# Mutations at the interface between an antibody Fv and a phage protein

The target is a phage protein with the sequence: MSILNELKFIADMCNIPVETGRFSGVPPDIYIVITPLIDLFEVHADNAPGYEVQEARLSLFVKGSYTAIKNAIVRTLLGADFTITDRRYIGHEDDTDYHHYAIDVAKSYEFQLEMEE

The starting Fv, numbered sequentially along each chain, is: VH: QVQLVQSGAEVKKPGASVKVSCKGSGYTFTDDDMHWVRQAPGQRLEWIGEIDPATRKAYYNQKFKGRVTLTVDISASTAYMELSSLRSEDTAVYYCARLPQGFGPYVSEGVWGQGTLVTVSS VL: DVVMTQSPLSLPVTPGEPASISCRSSQSLVLLNNYNYLNWYLQKPGQSPQLLIYGASNRDSGVPDRFSGSGSGTDFTLKISRVEAEDVGVYYCMQDLELPYTFGQGTKVEIK

Here is the predicted structure of the unmutated complex.
Amino acid sequence: MSILNELKFIADMCNIPVETGRFSGVPPDIYIVITPLIDLFEVHADNAPGYEVQEARLSLFVKGSYTAIKNAIVRTLLGADFTITDRRYIGHEDDTDYHHYAIDVAKSYEFQLEMEE
Amino acid sequence: QVQLVQSGAEVKKPGASVKVSCKGSGYTFTDDDMHWVRQAPGQRLEWIGEIDPATRKAYYNQKFKGRVTLTVDISASTAYMELSSLRSEDTAVYYCARLPQGFGPYVSEGVWGQGTLVTVSS
Amino acid sequence: DVVMTQSPLSLPVTPGEPASISCRSSQSLVLLNNYNYLNWYLQKPGQSPQLLIYGASNRDSGVPDRFSGSGSGTDFTLKISRVEAEDVGVYYCMQDLELPYTFGQGTKVEIK
């Protein structure tokens, strides 16, 4: 279970391409790049982690107006119980005409330490 | 329940400025952009701009270039629209609004304020 | 700017009969996410606009099922299956895809 897999599911549900490598041609007018940030453990009284907090950055790239899609993604993440830890407009690339908006999210995941026999 | 409550009607002379407030309640103020729309008598609705309260980034309809300023006070859950260098054609009802946003089951509620009449007359 | 064109601009109706309003945009309102960035509003006399339909076809909460929206891309339709007296007012389509967001001229629905 990972934040990256869930964020990819969110992007697929919104039908927005996720950049996981190079596009073989011209990149789409709208796409998302997902970047992992950190993993944190919390240790329980039995000295085993019960859960971990994972963080990732969702970078949105849009040619033309980006605000409608940015707002829709933010609302969808909130509805899917992600915590938004930061939101910022990064800038506009004049040569390619992409706006770049970043959304940092966090979610807790149950951590299993036991190996099955 | 989501509500947007605006400041009261204003009468201004040409060349003055007006600042309309919009207090949001029933939701986390920084979750959604705040939009401003006006309607002159007998005219269609006209989008003025939007502000993202989380980043304070605002975008304006180019028609109002240089005359409109959108701001927020997050601690008061209040958005403001200031329109300067008023002209008689700026006489209109001014609305704040949340637009519907989201995908699938996560679409947020679209809500409008009650409107603020701004009258510009000499 | 995206131009939104409504037809008709005036629509006198008899209560109980259907009504249909057309909205056309000067460019496609569908992106790669297959979402149509087209909303329908009703402004009753003396009131703020109220949302009826978002995403071309989704009724807002509390909107009666006699209201329905359809269409995709550049051509959109709002239908009222059986007009009631409370449905009078001005109907607007609005695109919320590209800045500046723009509205149609409005369609005034009134009882004959």

All structures and effects described here come from comparing computed predictions, not from measurement.

## Heavy-chain loops around the target helix

The first mutant is heavy-chain D52W/Y106S. D52 forms salt bridges with target K70 and R87 and a hydrogen bond with target Y101, while Y106 lies against target M13, T76, G79 and A80. Where these mutations are made, predicted affinity falls steeply, and the starting Fv remains the working design. No reliable binding pose emerges. Lost charge pairing, lost aromatic packing or both could be responsible.

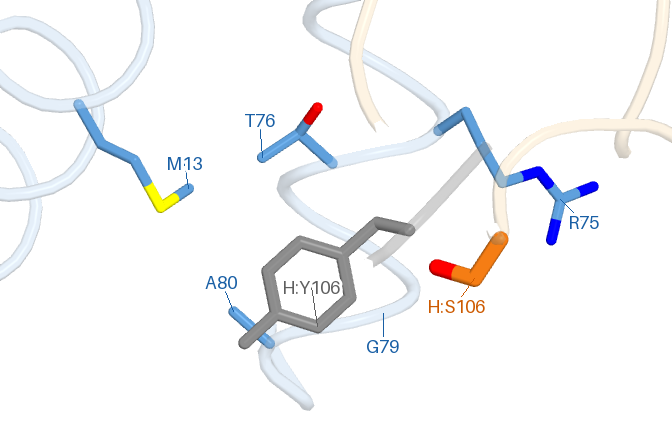
Heavy-chain Y106S, overlaid on the earlier pose, with the old side chain gray, the new one orange and target M13, R75, T76, G79 and A80 blue. Each close-up shows one of several predicted models, with close polar atoms joined by dashes; the text goes by what most predictions agree on, which may be fewer bonds.

Heavy-chain D32Y replaces an aspartate that pairs with target R75. If it is engineered into the starting Fv, the target is expected to find a far looser partner, so it is set aside. The complex cannot be placed with confidence, which suggests that, in this background, nothing compensates for the missing salt bridge.

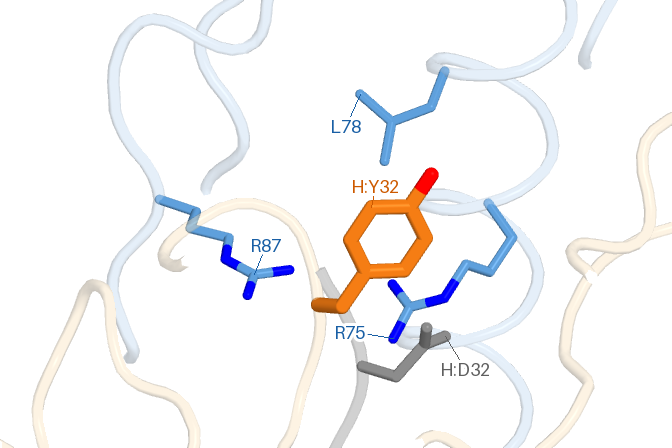
Heavy-chain D32Y with target R75, L78 and R87.

Heavy-chain G102W puts an indole on a glycine that grazes target A72, R75 and T76. The mutation greatly weakens modelled affinity and is dropped. No dependable pose results, perhaps because the loop needs glycine's flexibility or runs too near the helix to admit a large ring.

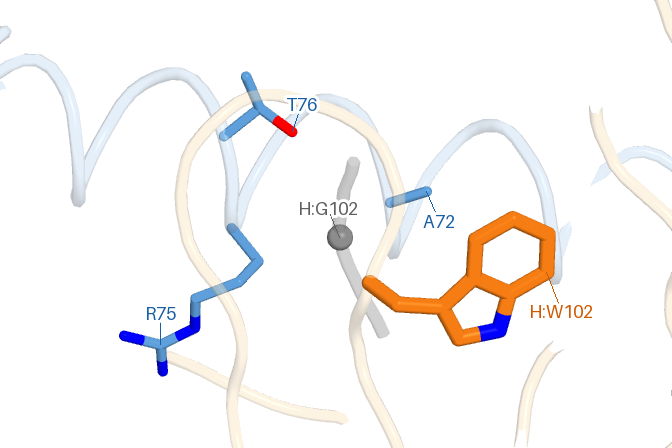
Heavy-chain G102W, overlaid on the earlier pose, with target A72, R75 and T76.

## The first loop of each chain and the contacts with target T67

Heavy-chain D31Y/light-chain N33I changes residues resting on target L78 and N15, respectively. As a result, predicted affinity is gained, and this mutant becomes the working design. Both new residues keep those partners. Light-chain E98 gains a hydrogen bond to target S65, while heavy-chain Y106 leaves target M13. A ring plausibly suits leucine better than a carboxylate does, although neither mutation is tested alone.

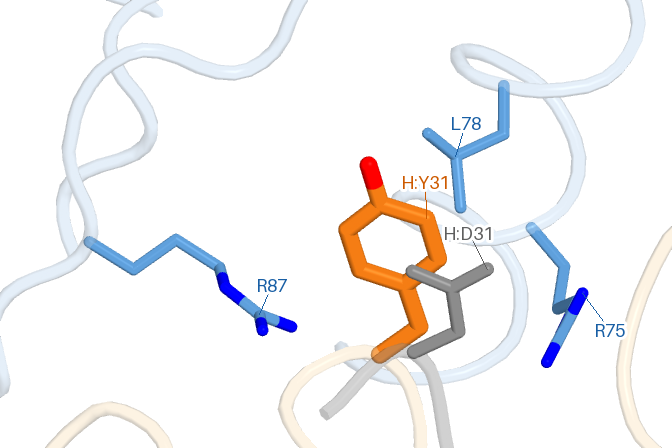
Heavy-chain D31Y with target R75, L78 and R87.

Heavy-chain E50D/light-chain Y101F alters two side chains that hydrogen-bond to target T67. The prediction flags a possible large loss of affinity, and the pair is discarded. There is no trustworthy pose to inspect, but shortening the acid and removing the hydroxyl may deprive the threonine of both partners.

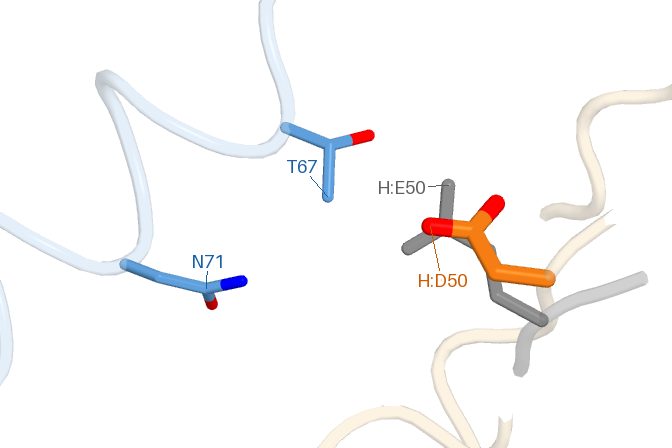
Heavy-chain E50D with target T67 and N71.

## Target R75 and the neighbouring strands

Heavy-chain D32Y/T55V replaces the aspartate paired with target R75 and a threonine lying on target R87 and Y101. Where both mutations are made, computed affinity climbs, and both enter the working design. Y32 only brushes target R75, whereas V55 extends its packing to target R88 and Y89. Heavy-chain R98 no longer sits near the like charge of target R75, and light-chain L99 loses a backbone hydrogen bond to target S65. Broader packing and less repulsion may explain the gain. Given its earlier result, D32Y appears to depend on T55V or the mutations already adopted.

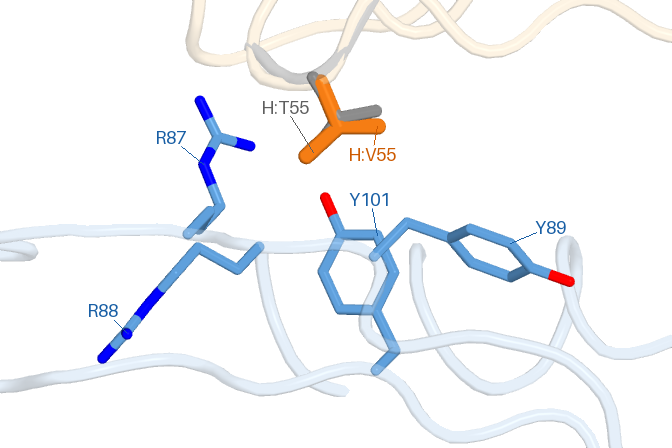
Heavy-chain T55V with target R87, R88, Y89 and Y101.

Heavy-chain Q101S shortens a residue that hydrogen-bonds to target N71 and leans on target R75. If it is introduced, the target is predicted to find a tighter partner, and the mutation is kept. The serine makes only glancing contact with target A72 and R75. Heavy-chain F103 now reaches target I69, while light-chain I33 parts from target N15. The smaller residue may let the loop settle its phenylalanine against the helix.

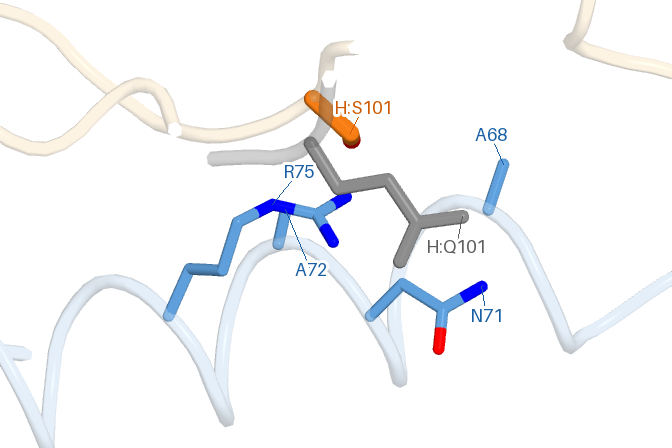
Heavy-chain Q101S with target A68, N71, A72 and R75.

## Around target S65, Y66 and T67

Heavy-chain E50Y/light-chain L32H changes the glutamate bonded to target T67 and a leucine touching target I16 and I30. The pair sharply weakens predicted affinity and is not retained. No convincing pose is found. Tyrosine may crowd the threonine site, and histidine may be too polar for the isoleucines.

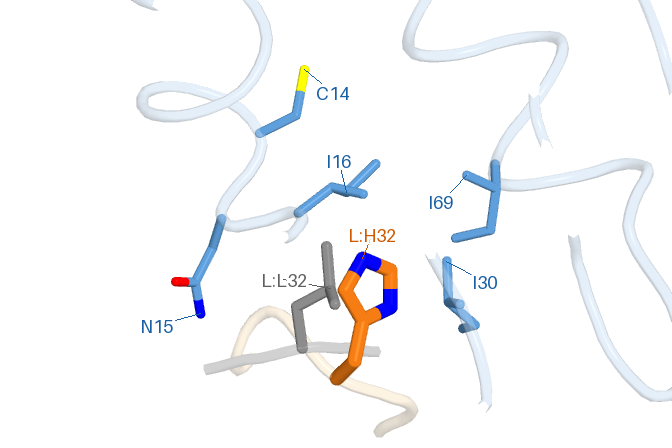
Light-chain L32H with target C14, N15, I16, I30 and I69.

In heavy-chain Y59I/S108W, the original tyrosine hydrogen-bonds to target Y66 and covers both it and T67, while the serine meets target R75. As a result of these mutations, much modelled affinity is lost, and the working design stands. I59 retains only packing with target Y66, which heavy-chain K57 now also touches, and W108 stays against target R75. The loss of the tyrosine's hydrogen bond, and of that between light-chain E98 and target S65, may contribute.

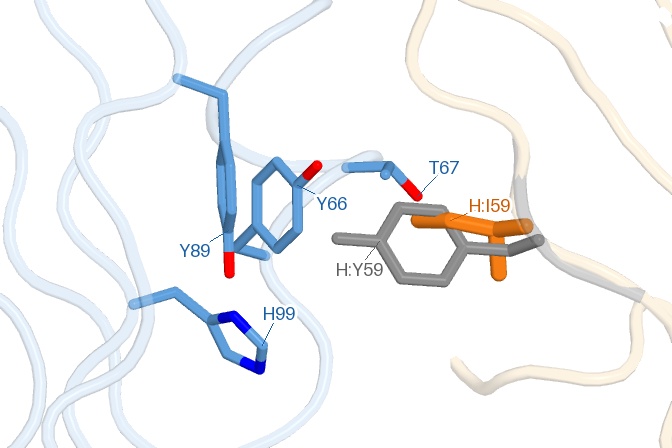
Heavy-chain Y59I with target Y66, T67, Y89 and H99.

Heavy-chain V55D/light-chain L99Q replaces the valine on target R87, R88, Y89 and Y101, and a leucine with a backbone hydrogen bond to target S65 in the working design. A possible large drop in affinity is flagged by the prediction, and neither mutation is kept. D55 touches target R88 and bonds to the backbone of target Y89, while Q99 bonds to target T67. These polar contacts apparently fail to repay the lost packing and the cost of desolvating an aspartate.

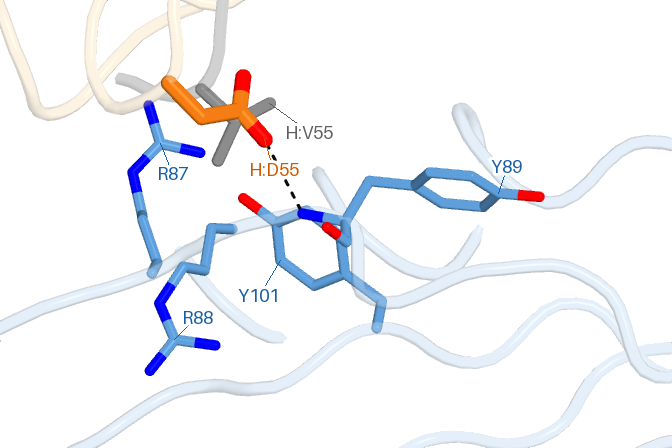
Heavy-chain V55D with target R87, R88, Y89 and Y101.

Heavy-chain V107W/light-chain L99P changes a valine with no consistent target contact and the same leucine beside target S65. Where this pair is introduced, predicted affinity rises, giving a new working design. W107 skims target R75 and P99 rests on target S65, which loses its bond to light-chain E98. The contacts do not readily explain the gain, though proline may stiffen its loop.

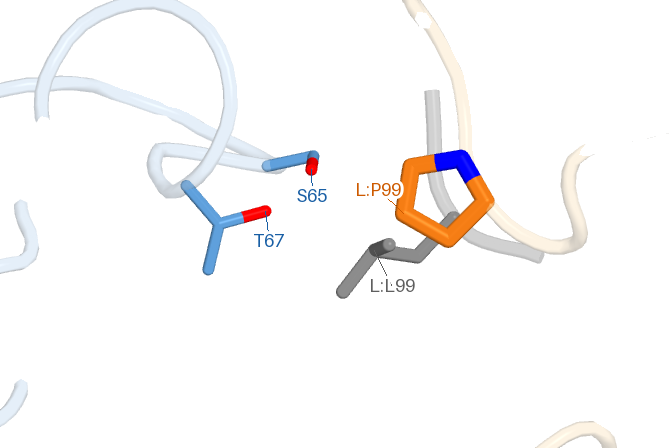
Light-chain L99P with target S65 and T67.

## The second and third heavy-chain loops

Heavy-chain W107Y exchanges the ring that skims target R75. If it is made, the target is expected to find an essentially unchanged partner, so W107 stays. Tyrosine is equally peripheral, which may explain the tolerance, although heavy-chain Y32 gains a hydrogen bond to target R75.

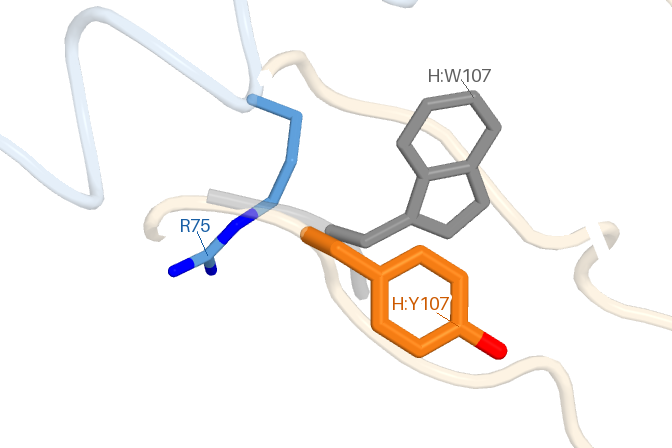
Heavy-chain W107Y with target R75.

Heavy-chain V55M lengthens the side chain seated on target R87, R88, Y89 and Y101. It greatly weakens computed affinity, and valine is retained. Methionine reaches the same residues, but heavy-chain A54 loses contact with target R87, and heavy-chain Y32 shifts from target R75 to L78. The longer side chain may therefore displace its neighbours.

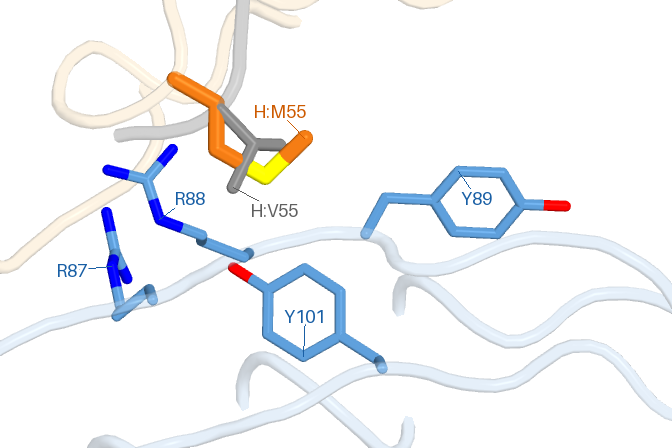
Heavy-chain V55M with target R87, R88, Y89 and Y101.

Heavy-chain D52E/S101Q extends the acid bound to target K70 and Y101 and restores glutamine where serine touches target N71. As a result, predicted affinity is lost by a wide margin, and the mutant is rejected. Its pose is uncertain. The reversion probably undoes an earlier gain, and the longer acid may fit poorly.

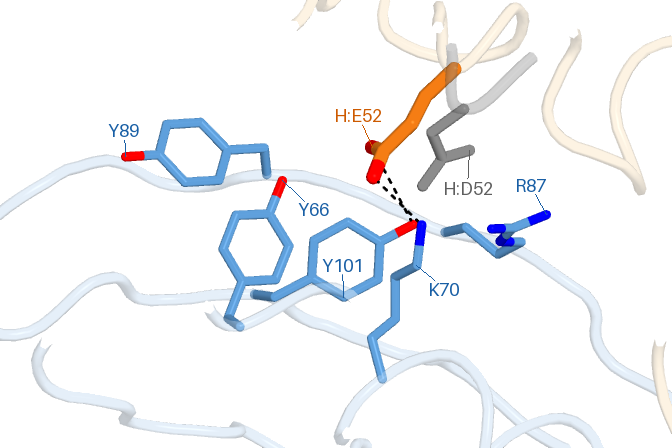
Heavy-chain D52E with target Y66, K70, R87, Y89 and Y101.

Heavy-chain D52E/S108E combines the same extension with an acid in place of the serine against target R75. The calculation flags a possible steep affinity loss, leaving the working design unchanged. E52 keeps its bonds to target K70 and Y101, and E108 adds a salt bridge to target R75, yet heavy-chain V55 loses target Y89 and Y101. Disturbed strand packing may outweigh the added charge pair.

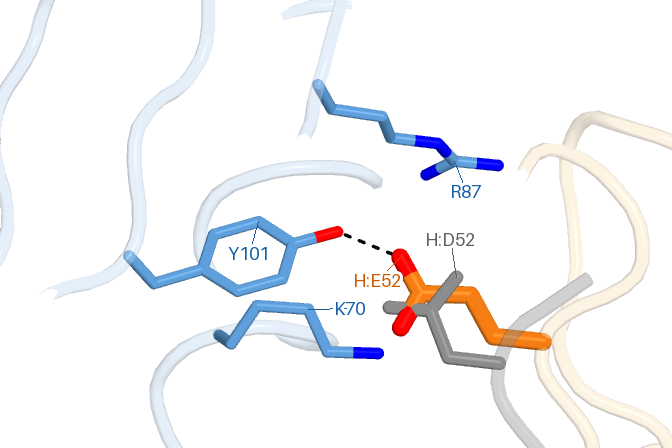
Heavy-chain D52E with target K70, R87 and Y101.

Heavy-chain Y106I/light-chain P99L replaces the proline on target S65 and the tyrosine that spans target M13, T76, G79 and A80, with a backbone hydrogen bond to R75. Where both are changed, modelled affinity falls sharply, and neither mutation is adopted. I106 has no lasting contact, L99 merely grazes target S65 and T67, and heavy-chain F103 loses target I73 and T76. Removing the ring may unseat the loop, although the proline reversion could also contribute.

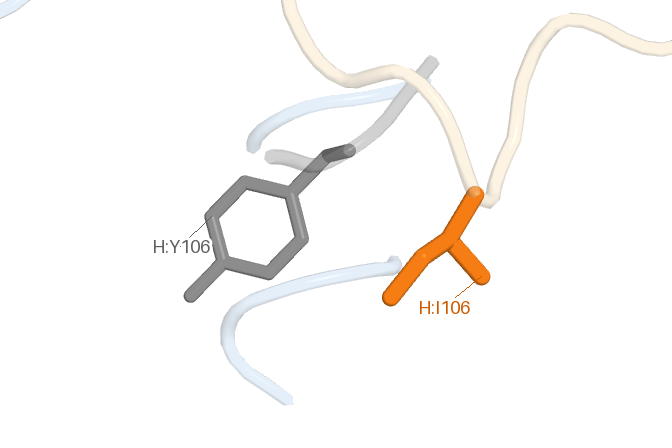
Heavy-chain Y106I, with the earlier binder overlaid on the new pose and no target residue near enough to draw.

## The interface as a whole

The best design carries heavy-chain D31Y/D32Y/T55V/Q101S/V107W and light-chain N33I/L99P. It has a confidently modelled interface and is predicted to bind far better than the starting Fv.

Its sequence is: VH: QVQLVQSGAEVKKPGASVKVSCKGSGYTFTYYDMHWVRQAPGQRLEWIGEIDPAVRKAYYNQKFKGRVTLTVDISASTAYMELSSLRSEDTAVYYCARLPSGFGPYWSEGVWGQGTLVTVSS VL: DVVMTQSPLSLPVTPGEPASISCRSSQSLVLLINYNYLNWYLQKPGQSPQLLIYGASNRDSGVPDRFSGSGSGTDFTLKISRVEAEDVGVYYCMQDLEPPYTFGQGTKVEIK

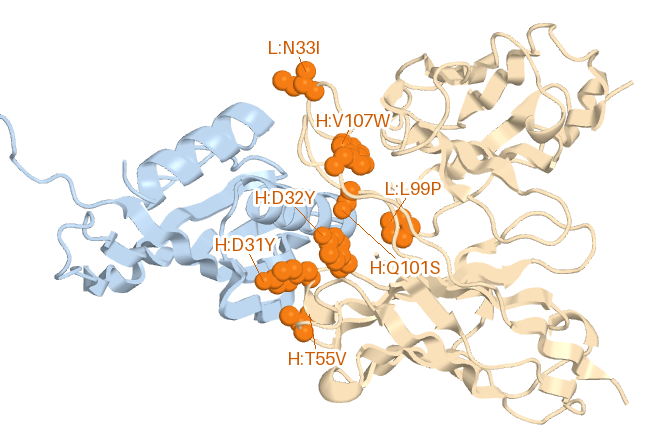
The final complex, with the target pale blue, the binder pale orange and side chains that differ from the start as orange spheres.

The predictions favor a closely fitted polar core: heavy-chain D33 and D52 against target K70, heavy-chain E50 and light-chain Y101 against target T67, and heavy-chain Y59 against target Y66. Along the target helix, they favor aromatic heavy-chain F103 and Y106, with small residues at heavy-chain 101 and 102. On the strands, compact valine at heavy-chain 55 is preferred to methionine and probably to aspartate. At the rim, heavy-chain 107 accepts tryptophan or tyrosine, while tyrosine at heavy-chain 32 depends on its background.

The predictions argue against resizing the core acids, removing the contacting tyrosines, adding bulk at heavy-chain 102, or trading packing for extra polar bonds. Much of this evidence comes from paired mutations, so the contribution of individual residues often remains an inference.